Mutating a nanobody against a biphenyl dioxygenase ferredoxin

The target is the ferredoxin subunit of biphenyl dioxygenase, a small electron carrier from Pseudomonadota. Its site is a patch of loops and strands that mixes acidic, basic and hydrophobic side chains.

Target sequence: MADWVDVAPYAEFPPGAVRSVNVEGAQVAVFNLDGTCYAIEDVCTHDGGVLTGGAVEGDEVICPRHGARFCIRTGKVLGPPAYEDVAVFAVRVEGGIVQVRDTRWDERGF

Starting nanobody (VHH): QVQLVESGGGLVQAGGSLRLSCAASGFISRTNPMGWYRQAPGKQRELVAAIAFLDRTKYADFVEGRFTISRGNAKNTVYLQMNSLSVEDTAVYYCATVFFRTPYDKYFYWGQGTQVTVSS

Folding the sequences together gives this model.
Amino acid sequence: MADWVDVAPYAEFPPGAVRSVNVEGAQVAVFNLDGTCYAIEDVCTHDGGVLTGGAVEGDEVICPRHGARFCIRTGKVLGPPAYEDVAVFAVRVEGGIVQVRDTRWDERGF
Amino acid sequence: QVQLVESGGGLVQAGGSLRLSCAASGFISRTNPMGWYRQAPGKQRELVAAIAFLDRTKYADFVEGRFTISRGNAKNTVYLQMNSLSVEDTAVYYCATVFFRTPYDKYFYWGQGTQVTVSS
């Protein structure tokens, strides 16, 4: 089982906050959208560029390089020039700390 | 649907090398992660190595730099180069890919496995 990785104290991660963290080799962008945290891989599937630093419009992040759009809640690609989804990661608030976990490699429950 | 076929297993002396191959049929996006798992007799299946988007890799601690996962020129093929093999590496090796509906709801496609046997 992969471990939970600390992102930030929740009190220091208000709505609109974004942080990119390394989670066992994956770079993960964590967003607070209206009090609920979401996590997606911090990579544009168009060209491999970083998504953090791009504009956020509602629940969409806009890649700063060429304007590809991704849904922050689901990782779904929403606009060109990207055509493939980004990976999604589990997020929780535990003991007042925002945490993220890479669930891609866990076999539990298969 | 995705089908995975492993090859390259066999009998090898300790200290030797093997290269495993996994060919996928069906649709796999370059953003779908693929990996190698192994299961020794009486043990639970465990991750060996995985490769994700932009060839980002993950290795189990027991690999200790001895194995290398890579993609082939055709994006439907994944390799595991295994060097400095020891008897503890004896297991059935499975190729796998994982799909997510949500971060909490995933499913794997598995190959049938290929036997690796390391003799002392």

The site includes target E24 to A26, V43 to T45, E84 to A90 and T103 to E107. Numbering runs sequentially along each chain, not by an antibody scheme, and residues belong to the binder unless marked as the target's. Nothing here is measured in a lab: both structures and outcomes are computer predictions. Each trial is made on, and compared with, the best design so far, called the working design.

What does R30N, in CDR1, do?

Result: Predicted binding is weaker. R30 lies against target E84, forms a salt bridge with it and hydrogen-bonds to the backbone of target T45. The variant cannot be placed reliably, but a short, neutral asparagine probably lacks the reach and charge for this role.

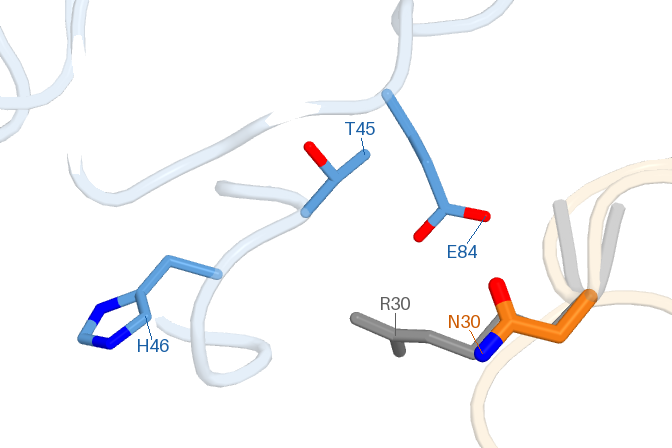
R30N laid onto the earlier pose near target T45, H46 and E84, with the old side chain gray, the new one orange and target residues blue. Only one of the repeated predictions is pictured each time, with dashes for its possible hydrogen bonds; the text counts only contacts that most of the models share.

How does Y104D, in CDR3, fare?

Result: It weakens predicted binding. Y104 rests on target A90 and hydrogen-bonds to the backbone of target V91. No dependable arrangement emerges for the variant, though a small, charged aspartate seems a poor substitute for a ring on a nonpolar surface.

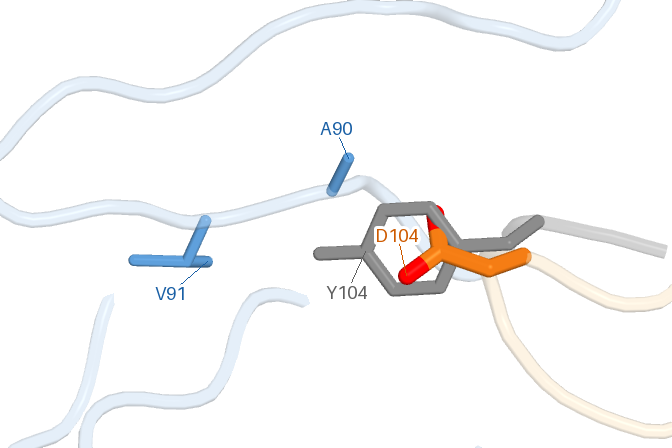
Y104D beside target A90 and V91.

What happens with A50V, in CDR2?

Result: Predicted binding is far weaker. The methyl group of A50 sits against target W105. How the variant would dock is uncertain, but a branched valine may crowd the space that the tryptophan needs.

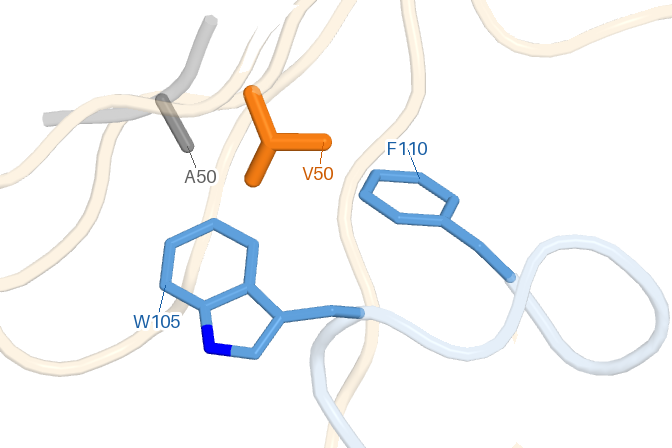
A50V with target W105 and F110.

What comes of T102G+Y107D, both in CDR3?

Result: Predicted binding is stronger, and the pair enters the working design. Position 102 only grazes target V88 before and after, and position 107 has no lasting contact. Y104 gains packing on target T103 but loses its bond to target V91, while R45 leaves target E107 and F100 leaves target T103. These contacts do not explain the gain. Glycine may let the loop settle differently, but neither mutation is tested alone.

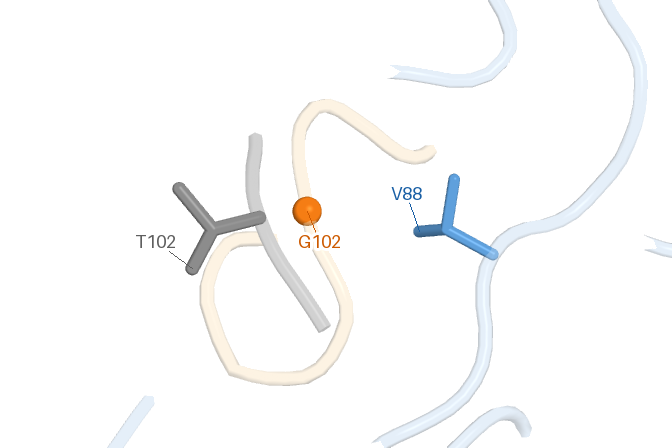
T102G next to target V88.

Does A52M, in CDR2, make a difference?

Result: Predicted binding is about the same, so alanine stays. A52 touches target W105, and the longer methionine also reaches target R104. F100 picks up target V88, and R30 recovers its hydrogen bond and salt bridge, which are missing from the working design's model. Extra contacts evidently need not add up to an advantage.

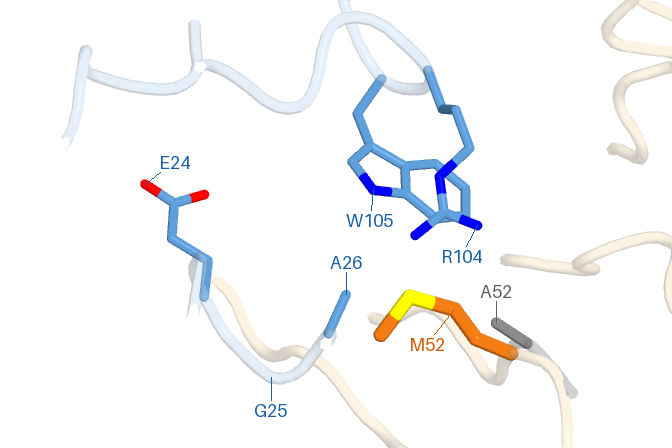
A52M among target E24, G25, A26, R104 and W105.

What does Y104D do now that CDR3 carries G102 and D107?

Result: Again, predicted binding is weaker. The tyrosine here lies across target A90 and T103, whereas aspartate hardly reaches target A90. The bond to target V91 is already absent, so the likelier cost is lost ring packing or the added charge.

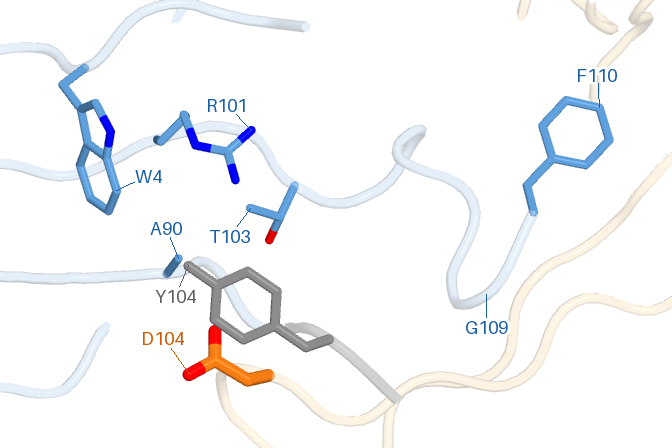
Y104D with target A90, T103 and nearby residues.

And S29T, in CDR1?

Result: Predicted binding is essentially unchanged, and serine is retained. S29 hydrogen-bonds to target E84, which threonine only brushes. Meanwhile R30 regains its polar contacts and R45 returns to target E107. The serine's bond may be dispensable, or these gains may offset its loss.

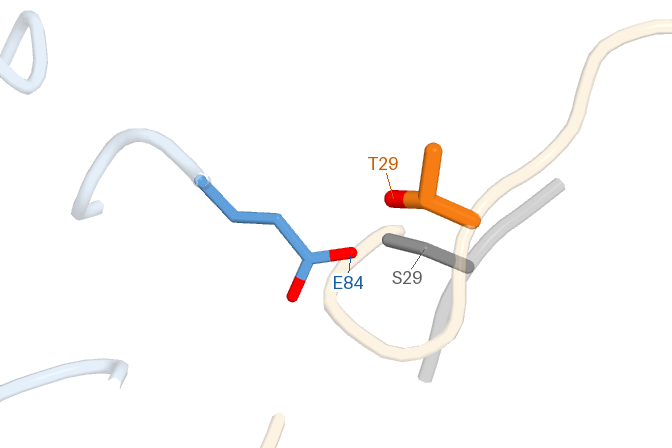
S29T beside target E84.

How does the design respond to P103V, in CDR3?

Result: Predicted binding holds about level, and proline stays. P103 covers target V88, F89 and A90, and its backbone hydrogen-bonds to target T103. Valine keeps only target V88 and A90, and Y104 slips off target T103, while the same R30 and R45 contacts reappear. A compact hydrophobic residue seems sufficient here.

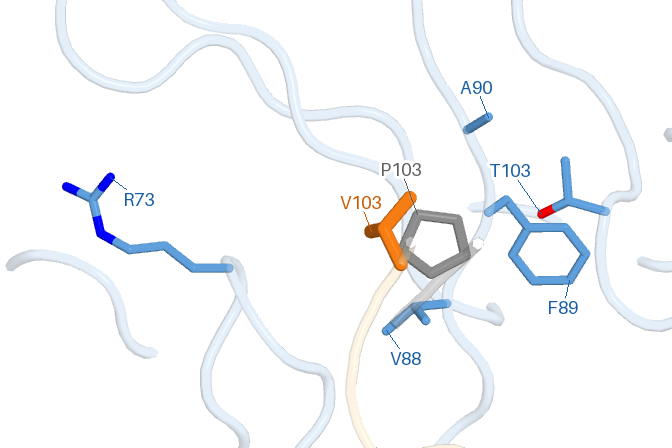
P103V near target V88, F89, A90 and T103.

What follows from K106E, a charge reversal in CDR3?

Result: Predicted binding becomes much weaker. K106 hydrogen-bonds to the backbone of target T103 and D106 and leans on target R104. The variant has no trustworthy placement. A glutamate side chain cannot donate hydrogen bonds to backbone carbonyls, and it may also be repelled by target D106 and E107.

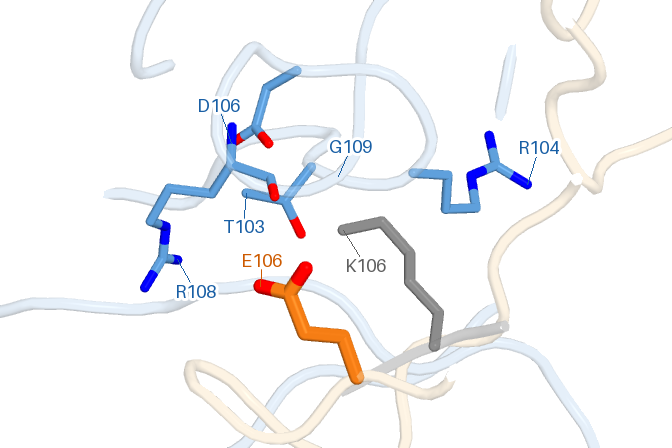
K106E near target T103, R104 and D106.

What about T31S+A52T, spanning CDR1 and CDR2?

Result: Together they give weaker predicted binding. T31 nestles against target T45 and E84, hydrogen-bonding to the latter, and A52 meets target W105. The new contacts are too uncertain to read. Serine gives up a methyl group and threonine adds a branch near the tryptophan, so either or both could be responsible.

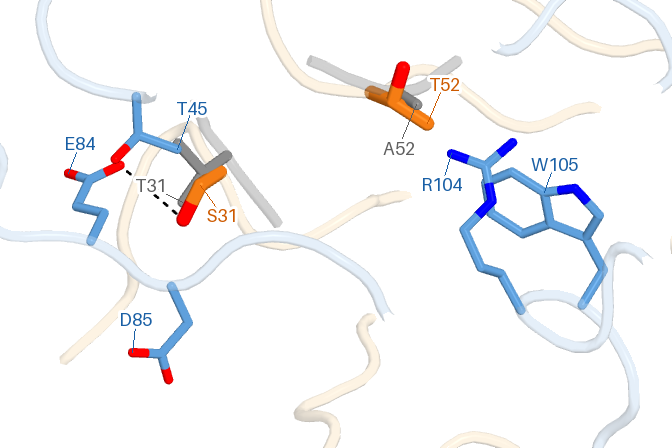
T31S+A52T with target T45, E84, D85, R104 and W105.

What is the effect of F108G, in CDR3?

Result: Predicted binding is weaker. The ring of F108 rests on target D106 and E107, while glycine merely skims target R108. The binder shifts, and although T31 gains a bond to the backbone of target D85, P103 comes away from target V88, F89 and A90. The ring may therefore help position the whole loop.

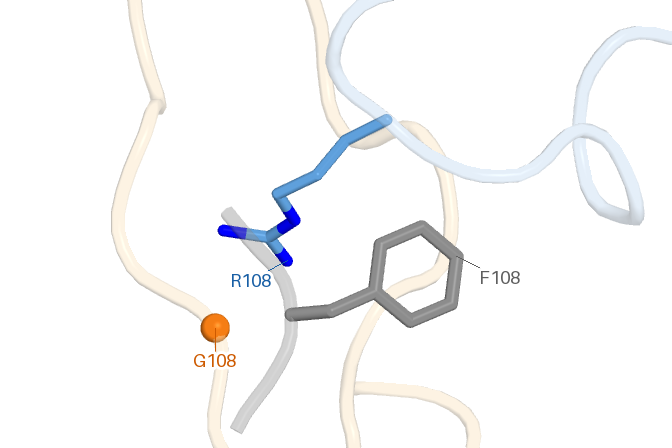
F108G near target R108, with the old binder laid onto the new pose.

Where does Y104V, in CDR3, lead?

Result: It leads to weaker predicted binding. Valine touches target F110 instead of target A90 and T103, and renewed R30 contacts with target T45 and E84 do not make up for it. Since both aspartate and valine fall short, the size and flat shape of tyrosine probably matter more than hydrophobicity alone.

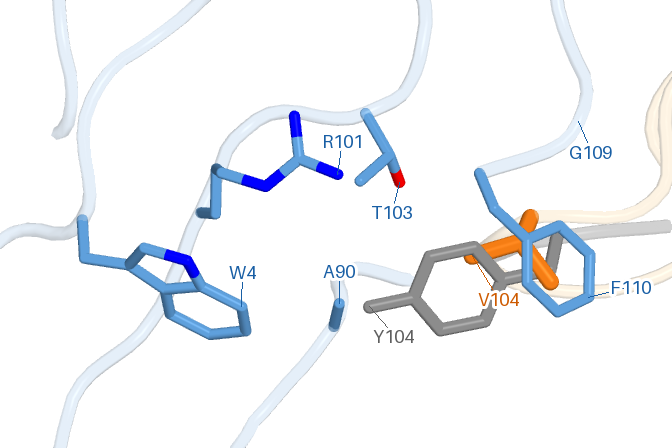
Y104V with target A90, T103, F110 and their neighbors.

How does R56N+G102W, in CDR2 and CDR3, turn out?

Result: Predicted binding weakens. R56 is only marginally in touch with target G25 and Q27, and asparagine with target G25. Tryptophan at 102 reaches target T74 and F53 gains target G48, but P103 loses its seat on target V88, F89 and A90. Bulk replacing the flexible glycine plausibly displaces the adjacent proline, though R56N may contribute too.

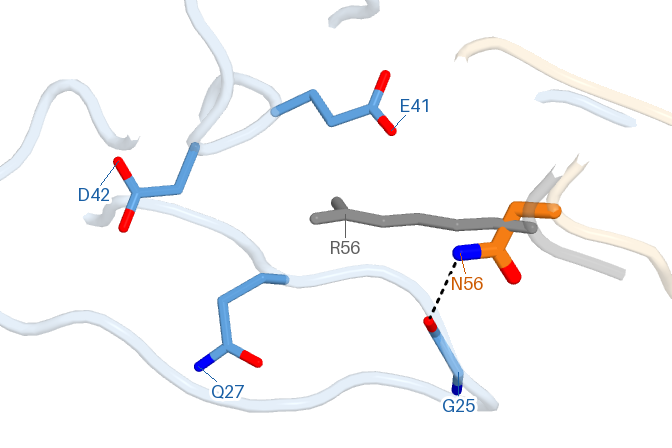
R56N near target G25, Q27, E41 and D42.

What does F100Q, in CDR3, bring?

Result: Predicted binding is far stronger, and the mutation joins the working design. F100 lies against target A87 and R104. Glutamine keeps the contact with target R104 and adds a hydrogen bond to the backbone of target V88, so its amide likely satisfies a polar group that a phenyl ring cannot. R30 also re-engages target T45 and E84, but it does so in trials with no gain as well.

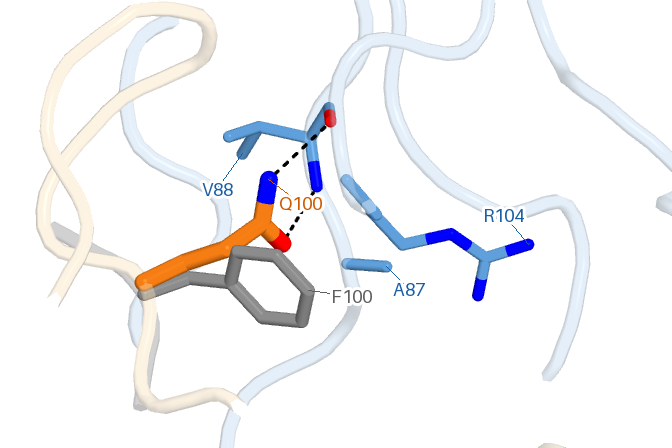
F100Q with target A87, V88 and R104.

What happens with A52Y, in CDR2?

Result: Predicted binding is stronger, and the working design takes the tyrosine. By now A52 scarcely reaches target R104, whereas Y52 presses against it and hydrogen-bonds to target W105. Methionine reaches the same residues without a gain in an earlier design, which suggests that the ring or its hydroxyl matters.

The surroundings adjust too. Y37 gains packing on target W105 as K58 loses it, and the R30 backbone bonds to target E84. T31 trades packing on target E84 for a bond to the backbone of target D85, and L54 leaves target G48.

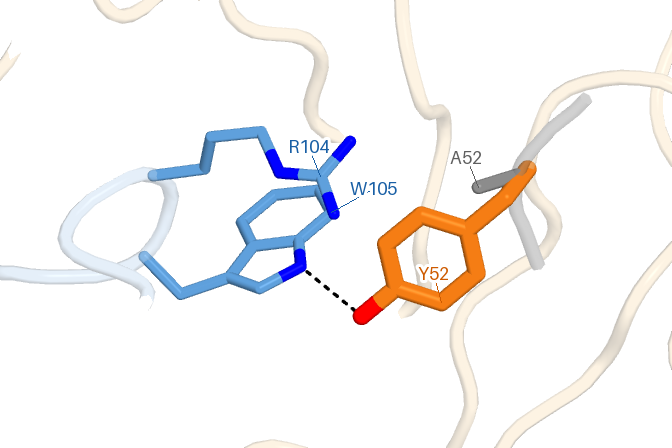
A52Y beside target R104 and W105.

How does F108Y, in CDR3, compare?

Result: Predicted binding is much the same, so phenylalanine remains. F108 now sits on target W105, while tyrosine lies against target R104 and E107 and hydrogen-bonds to their backbone. K106 gains target T103 and W110 gains target G109, but K106 loses its bond and packing with target D106. The gains and losses may simply cancel.

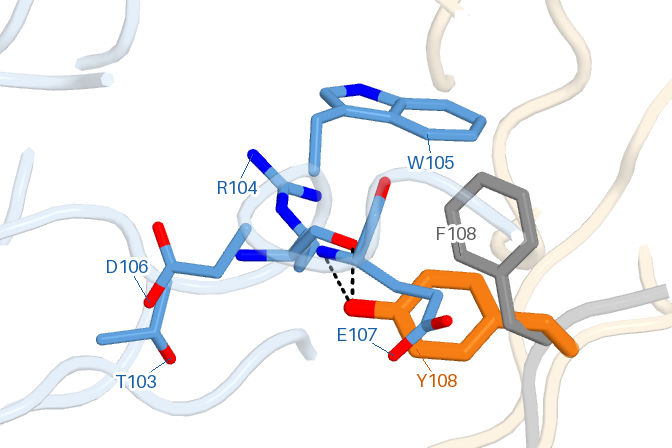
F108Y along target T103, R104, W105, D106 and E107.

The best design overall carries A52Y+F100Q+T102G+Y107D. Its predicted binding is far stronger than at the start, and its interface is modelled with confidence.

Final sequence: QVQLVESGGGLVQAGGSLRLSCAASGFISRTNPMGWYRQAPGKQRELVAAIYFLDRTKYADFVEGRFTISRGNAKNTVYLQMNSLSVEDTAVYYCATVFQRGPYDKDFYWGQGTQVTVSS

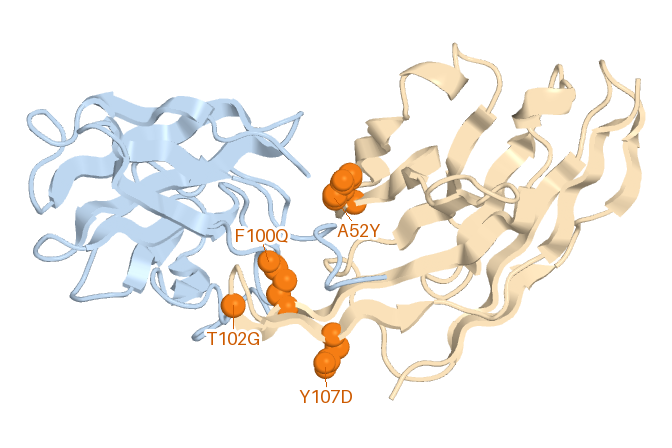
The final complex, with the target pale blue, the binder pale orange and side chains that differ from the start as orange spheres.

What does this target want from a binder?

The predictions favor a hydrophobic pocket for target W105, lined by P33, Y37, L47, A50, V98 and F108, with position 50 small and position 108 aromatic. Beside it, they favor a tyrosine at 52 that can both pack and hydrogen-bond.

In CDR3, they favor polar side chains that reach the target's backbone, namely glutamine at 100 and lysine at 106. The stretch from target V88 to A90 suits proline or valine at 103 and tyrosine at 104, while G102 and D107 are supported only as a pair. In CDR1, arginine at 30 suits target E84 and T45, and position 29 accepts serine or threonine.

The predictions argue against asparagine at 30, valine at 50, small residues at 104, a negative charge at 106 and removing the ring at 108. They also disfavor T31S+A52T and R56N+G102W, without showing which member of each pair is responsible.